Researcher: The target is the nucleoid-associated protein DCK95_05025 from Anaerolineae, possibly just one domain of it, and the binder is an antibody Fv.

The target sequence is: MARGQKGLMDSENLMGQMREMQEHLKVAQKELEKEEISADVRGGAIKITFTGAQECKSVEIDPELLKTLDAAALEGLMMDVINKGLDRVRKHTMKKLGPISGMGR

The starting design is: VH: DVKLVESGGGLVKLGGSLKLSCAASGFTFRERRMSWVRQTPEKRLELVATIWYKGSPPYHPDTMKGRFTISRDNAKNTLYLQMSSLKSEDTALYYCARYGEGYTTPLAYWGQGTTLTVSS VL: DVVMTQTPLSLPVSLGDPASISCRSSQSLLDSDDDTYLHWYLQKPGQSPKLLIYKVSERFSGVPDKFSGSGSGTDFTLKISRVEAEDQGVYFCSQYLDDLTTFGGGTKLEIK

Folding the sequences together gives this model.
């Protein structure tokens, strides 16, 4: 019990501020889980969609593109579009959560 | 031959709603991305929405988000645009458009358009 | 949003003369796949837009070779080697980057 009366009051205010921040983060994270972030390659011929929680929701591939690809070429395009999508999710998450938490600093 | 025929345009009051349709033929509809593009009275072209083949979320520009919903019925070869909370700036000629044969080819086939007029 | 600026807004041309239309973007259109999705359309009077050129310089099927596109980054040009009456109309550039398509304001080409 090394803290005086003023120190105890400051701790209660800090806990209240932390609780409000945690509530805002919880709301923002729930919004992220519902949000869908897409990326594409080849002018939209392959489109991948993630949630803000990084769950892959869909992959759509142009059927005409598939006729022109072997496995190695498709693997390269999929790696590109997956990484592009994950980068977009990361940037979106930082944009949404960074102001609330300051954790993205 | 690719054929796109828009319908459902008309005169609507501010804040009203309207659903546009586009009948498609001459290609395998379920395999093609589709868009709605509008042309304002000032002749500017604006993307309204894009929809992919199946379950991917459609794309809407921020100015139309929440008011406009693109959808498709692949069994009926029909594209739709549900519009609500209409504003005067939504007055335009609305085109149904299909992406081209090459997977990098943009909007290559356009219908004749259907006119929406929003009045006060 | 990527803003596309076309010049000139109006382009009167003598029959048989060349024409040149400029399109400038507010940011580089070079995509992560090393392609540039910059396109040109012609809307003839009373008609819907028709695709002329895609990916900067690729002519769409049936487009005569008098139409050529060039450019990179933020600056793009459509050239018409010899203008004929059937080339009259409004020319639009457009871009695709990150799911968004935006169009230029148009250039009206007329035979003077």
């Amino acid at each position: 019990m090394a803290r005086g009366q003023k120190g105890l009051m400051d701790s209660e205010n800090l806990m209240g501020q932390m609780r409000e921040m945690q509530e805002h983060l919880k709301v923002a994270q729930k919004e992220l889980e519902k949000e869908e972030i897409s990326a594409d390659v080849r002018g939209g011929a392959i489109k991948i969609t993630f949630t803000g929680a990084q769950e892959c929701k869909s992959v759509e591939i142009d059927p005409e593109l598939l006729k022109t690809l072997d496995a190695a070429a498709l693997e390269g395009l999929m790696m590109d579009v997956i990484n592009k999508g994950l980068d977009r999710v990361r940037k979106h998450t930082m944009k949404k959560l960074g102001p609330i938490s300051g954790m993205g600093r | 031959d690719v054929k796109l025929v828009e319908s459902g345009g008309g005169l609507v009051k501010l804040g009203g709603s309207l659903k546009l349709s586009c009948a498609a033929s001459g290609f395998t509809f379920r395999e093609r991305r589709m868009s709605w593009v509008r042309q304002t009275p000032e002749k500017r072209l604006e993307l309204v929405a894009t929809i992919w083949y199946k379950g991917s979320p459609p794309y809407h520009p921020d100015t139309m988000k929440g008011r406009f919903t693109i959808s498709r019925d692949n069994a009926k070869n029909t594209l739709y645009l549900q519009m609500s909370s209409l504003k005067s700036e939504d007055t335009a000629l609305y085109y149904c458009a299909r992406y081209g044969e090459g997977y990098t080819t943009p909007l290559a086939y356009w219908g004749q358009g259907t006119t929406l007029t929003v009045s006060s | 949003d990527v803003v596309m600026t076309q010049t000139p807004l109006s382009l009167p041309v003598s029959l048989g003369d060349p024409a040149s239309i400029s399109c400038r973007s507010s940011q580089s259109l070079l995509d992560s796949d090393d392609d540039t999705y910059l396109h040109w359309y012609l809307q003839k009077p009373g008609q819907s837009p028709k695709l002329l050129i895609y990916k900067v310089s690729e002519r769409f099927s049936g487009v005569p070779d008098k139409f050529s596109g060039s450019g990179s980054g933020t600056d793009f040009t459509l050239k018409i080697s010899r203008v004929e009456a059937e080339d009259q109309g409004v020319y639009f550039c457009s871009q695709y980057l990150d799911d968004l398509t935006t169009f230029g304001g148009g250039t009206k080409l007329e035979i003077k």

Where is the site?

Modeller: It spans strands around D40, K47 and E60, the loop from R42 to G44, and helical residues including E64, K84 and R88. Binder residues carry VH or VL, target residues have no prefix, and numbering is sequential along each chain. All structures and outcomes here are computed rather than measured, so real binding may differ.

Researcher: Would VH P57N + VH Y103G strengthen the grip on the target?

Modeller: Yes, predicted binding strengthens, making this mutant the current lead. Neither old residue has a steady contact. VH N57 in CDR-H2 lies against E36 and T49, hydrogen-bonds to S38, and bonds to K47 through its backbone. Unlike proline, asparagine has hydrogen-bond donors to offer a strand. VH G103 in CDR-H3 only grazes the target, but removing the ring may make room, as VH R32 gains a salt bridge with E64. Either substitution could be responsible.

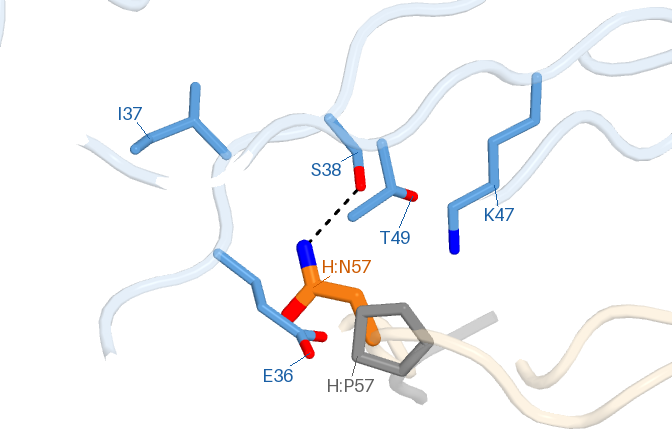
VH P57N beside target E36, S38, K47 and T49, with the old side chain gray, the new one orange and target residues blue. Here and below, any dashes link polar atoms that lie close in one sampled model; the text goes by what most predictions agree on, which may be fewer bonds.

Researcher: Is the VL D31M + VL F60Y mutant a poorer binder than the current lead?

Modeller: No, it is predicted to be equivalent, and the lead stays. VL D31 in CDR-L1 forms a salt bridge with K84 in the starting design, but not in this lead. Neither position has a steady contact before or after substitution, which probably explains the indifference.

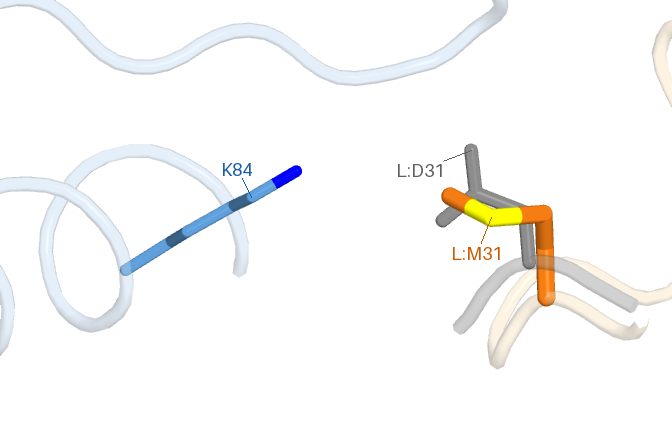
VL D31M with target K84.

Researcher: Does VH W52K + VH Y53N leave binding unchanged?

Modeller: No, predicted binding falls sharply. In CDR-H2, VH W52 hydrogen-bonds to the G44 backbone and rests against K47, while VH Y53 covers E60, I61 and D62, with hydrogen bonds to E60 and D62. The mutant cannot be placed with confidence, so I can only infer that losing both aromatic surfaces removes an anchor.

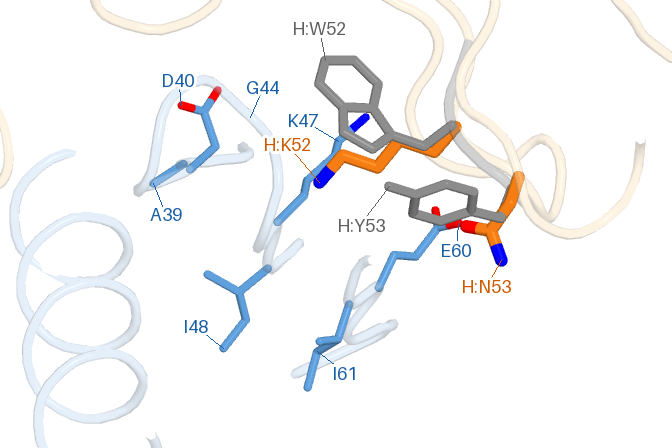
VH W52K + VH Y53N laid onto the earlier pose, near target G44, K47, E60 and I61.

Researcher: Does VL D34G + VL D99E make the binder less effective?

Modeller: No, it is modelled as more effective and becomes the current lead. VL D99 in CDR-L3 forms a salt bridge with R88. The longer VL E99 pairs with K47 instead, hydrogen-bonds to S38, and bonds to D40 through its backbone, although their like charges remain close. The extra reach plausibly helps. Position 34 of VL has no steady contact either way, but glycine could let CDR-L1 settle, since VL D31 now pairs with K84 and VL D35 with R42. Their separate contributions are unknown.

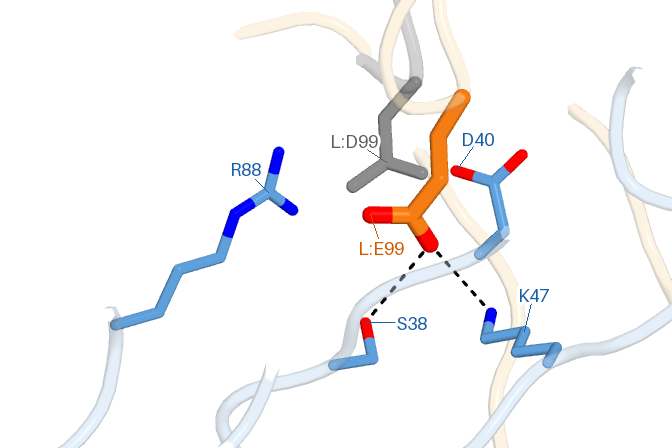
VL D99E among target S38, D40, K47 and R88.

Researcher: Does VH W52Y improve binding?

Modeller: No, it makes predicted binding far worse. Tryptophan bonds to the G44 backbone and lies against K47 and E60. With tyrosine the pose shifts, and the residue sits against G76, L77 and D80, hydrogen-bonding to D80. This single substitution suggests that aromaticity is not enough: the site seems to need the shape of the indole and the position of its NH.

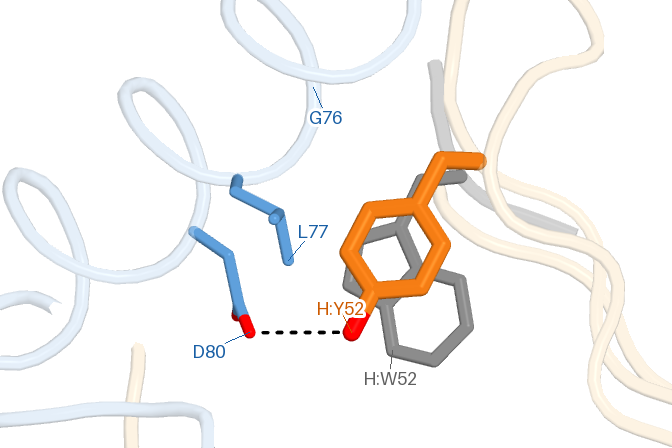
VH W52Y near target G76, L77 and D80, with the old binder laid onto the new pose.

Researcher: Would VH E101D + VH G102K tighten the grip?

Modeller: No, predicted binding stays roughly where it is, so the lead is unchanged. In CDR-H3, VH E101 leans on E64 and the VH G102 backbone hydrogen-bonds to it. The shorter aspartate only brushes E64, and lysine finds no steady partner. Those contacts appear dispensable, though a new hydrogen bond from VL S32 to D80 may compensate.

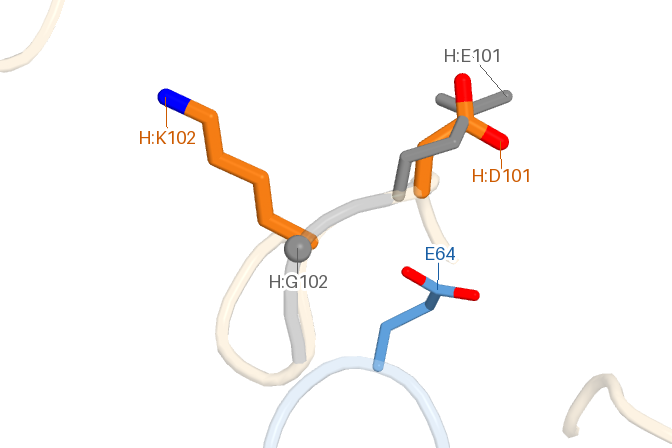
VH E101D + VH G102K beside target E64.

Researcher: Does the VH W52D + VH Y53I mutant bind more poorly than the current lead?

Modeller: Yes, much more poorly in the prediction. The contacts with G44, K47 and the stretch from E60 to P63 give way to a different pose, where VH D52 skims G76 and D80 and VH I53 touches M79. Losing tryptophan could account for this by itself, so we learn little about isoleucine.

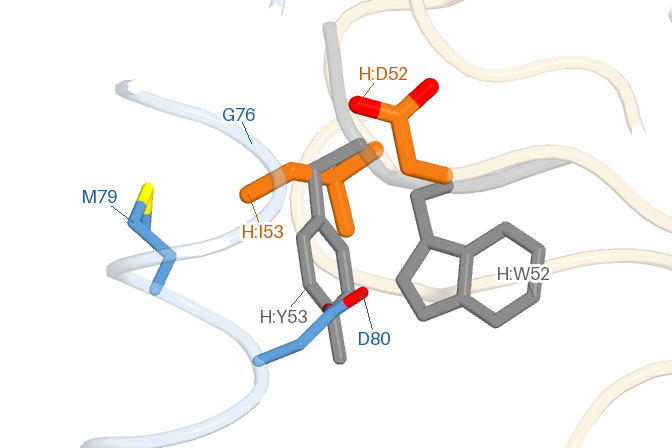
VH W52D + VH Y53I near target G76, M79 and D80, with the old binder laid onto the new pose.

Researcher: Is binding unchanged by VL D33S + VL Y96V?

Modeller: No, computed binding drops a long way. VL D33 in CDR-L1 sits against R42 and hydrogen-bonds to its backbone. VL Y96 in CDR-L3 hydrogen-bonds to D40 and covers D40, G43 and G44. Neither smaller replacement keeps a steady contact. Glycines leave the target backbone exposed, which probably suits a flat ring, but both losses may matter.

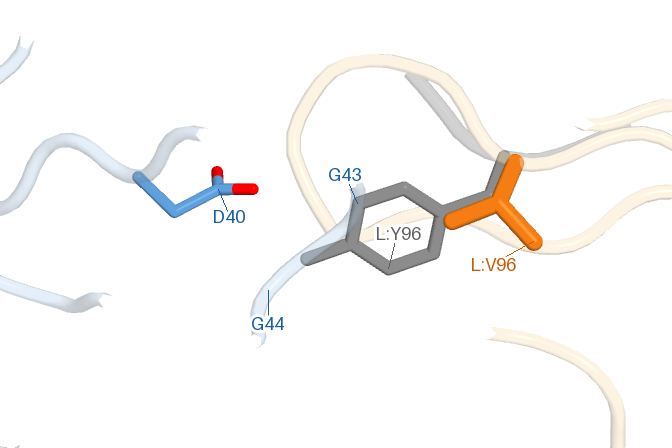
VL Y96V with target D40, G43 and G44.

Researcher: Does VH R32N + VH Y59R render the binder less effective?

Modeller: Yes, it is expected to be far less effective. VH R32 in CDR-H1 has a salt bridge with E64, while asparagine makes no steady contact. VH Y59 in CDR-H2 only brushes K47, and arginine puts a positive charge beside that lysine. A lost attraction and an added repulsion could both contribute. The VL D98 salt bridge with K84 also disappears.

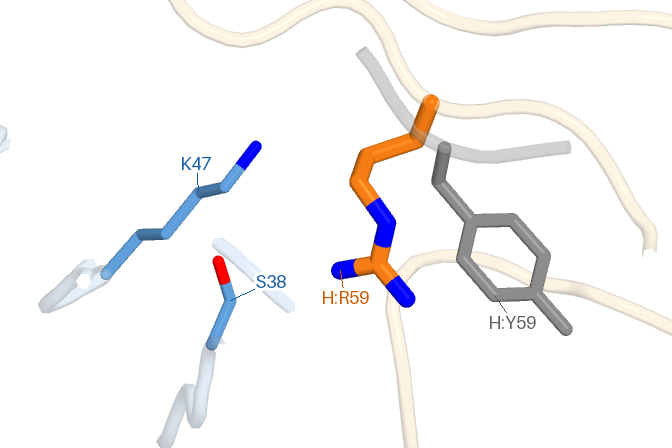
VH Y59R near target S38 and K47.

Researcher: Does VH P58V + VL Y37F improve binding?

Modeller: No, predicted binding is worse. In CDR-L1, phenylalanine keeps the tyrosine's packing against R42 and G43, but lacks the hydroxyl to bond to the G43 backbone. Valine in CDR-H2 grazes K47 just as proline does, yet neighbouring VH N57 loses its hold on K47 and T49 and turns to E60. The cost could come from either chain.

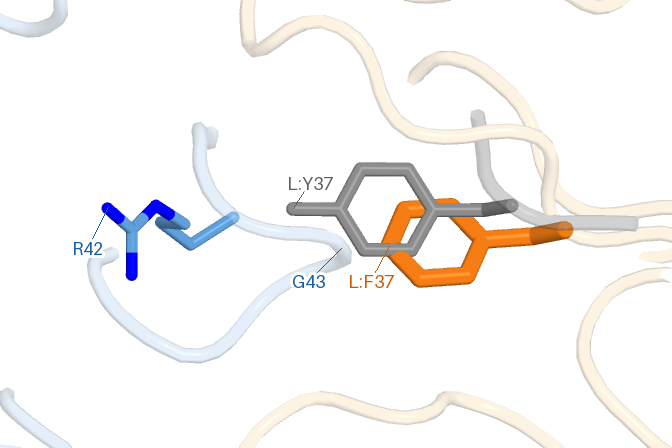
VL Y37F beside target R42 and G43.

Researcher: Would VL Y37R + VL Y96G give a stronger grip?

Modeller: No, the modelled grip is much weaker. Both tyrosines lie against the target's glycine loop, VL Y37 bonding to G43 and VL Y96 to D40. Now VL R37 brings a like charge close to R42, and VL G96 scarcely reaches G43. I infer that this loop favors hydroxyl-bearing rings over a positive charge and a gap.

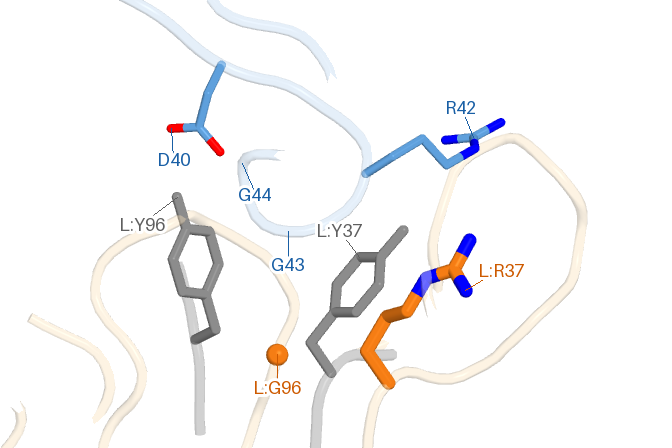
VL Y37R + VL Y96G around target D40, R42, G43 and G44.

Researcher: Is VH W52Y + VH E101D a poorer binder than the current lead?

Modeller: Yes, it is predicted to be far poorer. The pose changes, and VH Y52 again lands on G76, L77 and D80, away from the tryptophan's partners. VH D101 loses the contact that glutamate has with E64. Since VH W52Y alone behaves similarly, it is the likely cause.

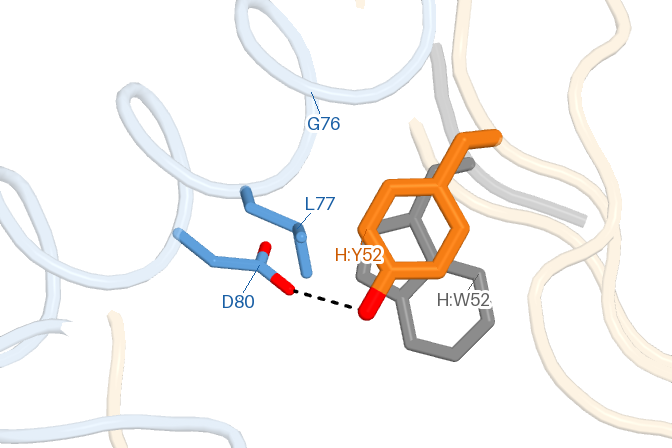
VH W52Y near target G76, L77 and D80, with the old binder laid onto the new pose.

Researcher: Does VH Y59K + VH G102F leave binding as it is?

Modeller: No, predicted binding goes down. VH K59 only skims S38 and K47, much as tyrosine skims K47. VH F102 trades the backbone bond to E64 for packing against T68, and elsewhere VL Y96 loses its bond to D40. The E64 bond also goes with VH G102K, in a mutant with no predicted penalty, so ring bulk or a positive charge near K47 seems a likelier cause.

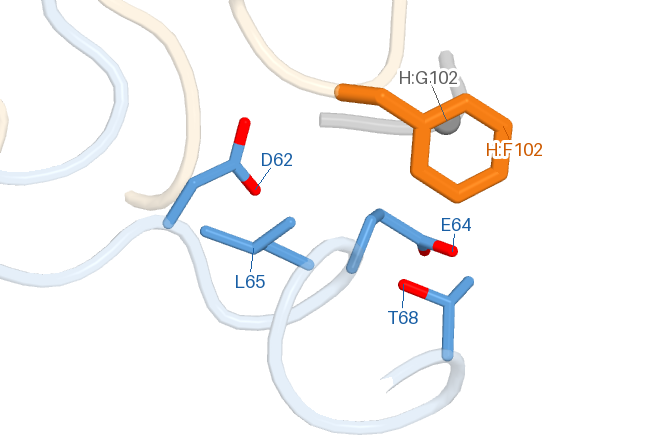
VH G102F with target D62, E64, L65 and T68.

Researcher: Does VH Y53R make the binder less effective?

Modeller: No, it is predicted to be more effective and becomes the current lead. Arginine keeps the backbone bond to E60 and the packing against P63, while giving up the tyrosine's packing against E60, I61 and D62. Nearby, VH K54 gains a hydrogen bond to the V59 backbone, and VH S56 bonds to K47 and S58. CDR-H2 may therefore sit better along the strands. A positive charge should also suit this acidic stretch, though the arginine shows no salt bridge. Some contacts go, including the VL D31 pairing with K84.

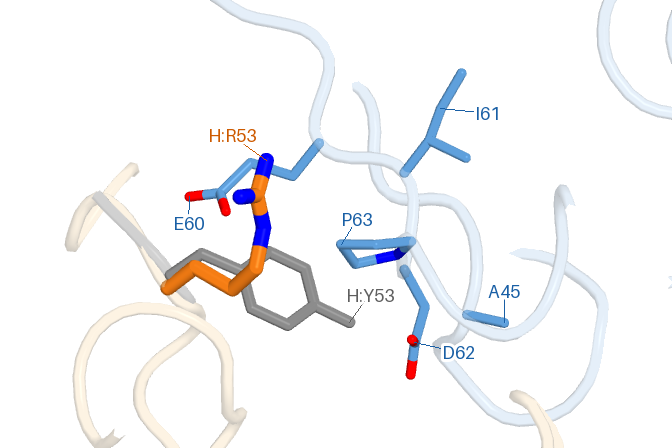
VH Y53R near target E60, I61, D62 and P63.

Researcher: Does VL D31G improve binding?

Modeller: No, it worsens predicted binding. The aspartate only grazes R42 in this lead, and glycine has no steady contact, so the contacts do not explain the loss. Glycine might loosen CDR-L1, but that is conjecture, and methionine is tolerated here in an earlier mutant.

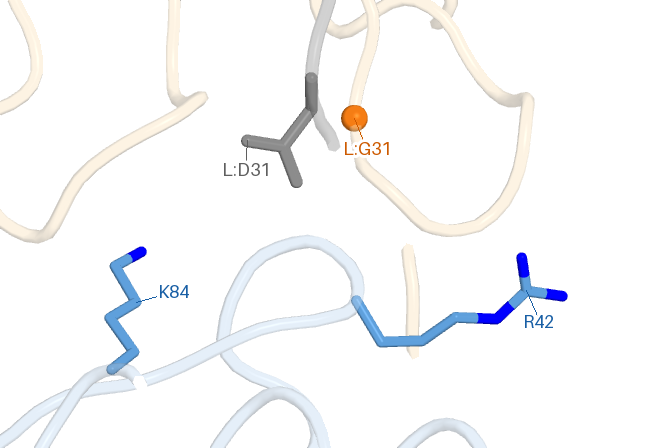
VL D31G with target R42 and K84.

Researcher: Which design is best overall?

Modeller: The one carrying VH Y53R + VH P57N + VH Y103G + VL D34G + VL D99E. It is predicted to bind far better than the start, with a confidently modelled interface.

Its sequence is: VH: DVKLVESGGGLVKLGGSLKLSCAASGFTFRERRMSWVRQTPEKRLELVATIWRKGSNPYHPDTMKGRFTISRDNAKNTLYLQMSSLKSEDTALYYCARYGEGGTTPLAYWGQGTTLTVSS VL: DVVMTQTPLSLPVSLGDPASISCRSSQSLLDSDGDTYLHWYLQKPGQSPKLLIYKVSERFSGVPDKFSGSGSGTDFTLKISRVEAEDQGVYFCSQYLDELTTFGGGTKLEIK

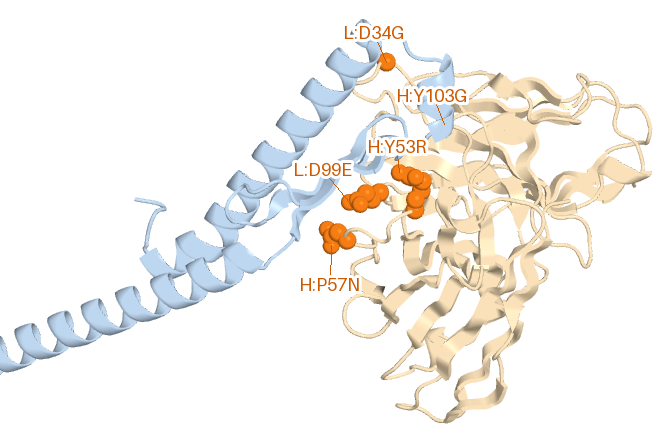
The final complex, with the target pale blue, the binder pale orange and side chains that differ from the start as orange spheres.

Researcher: What does this target want from a binder?

Modeller: The predictions most clearly favor tryptophan at VH 52, against G44, K47 and E60. Around it they favor a polar CDR-H2 that hydrogen-bonds along the strands, with arginine at VH 53 and asparagine at VH 57, supported by VH K54 and VH S56.

Evidence from paired substitutions favors tyrosines at VL 37 and VL 96 over the glycine loop, and glycines at VH 103 and VL 34. It also favors complementary charge: VH R32 facing E64, VL D33 by R42, and VL E99 reaching K47. VL D35 adds a salt bridge with R42, and VL D98 pairs with K84 and R88.

The predictions argue against replacing VH W52, even with tyrosine, and against glycine at VL 31. More tentatively, they disfavor stripping the VL tyrosines of their rings or hydroxyls, a bulky ring at VH 102, and positive charge at VL 37 or VH 59, close to R42 and K47.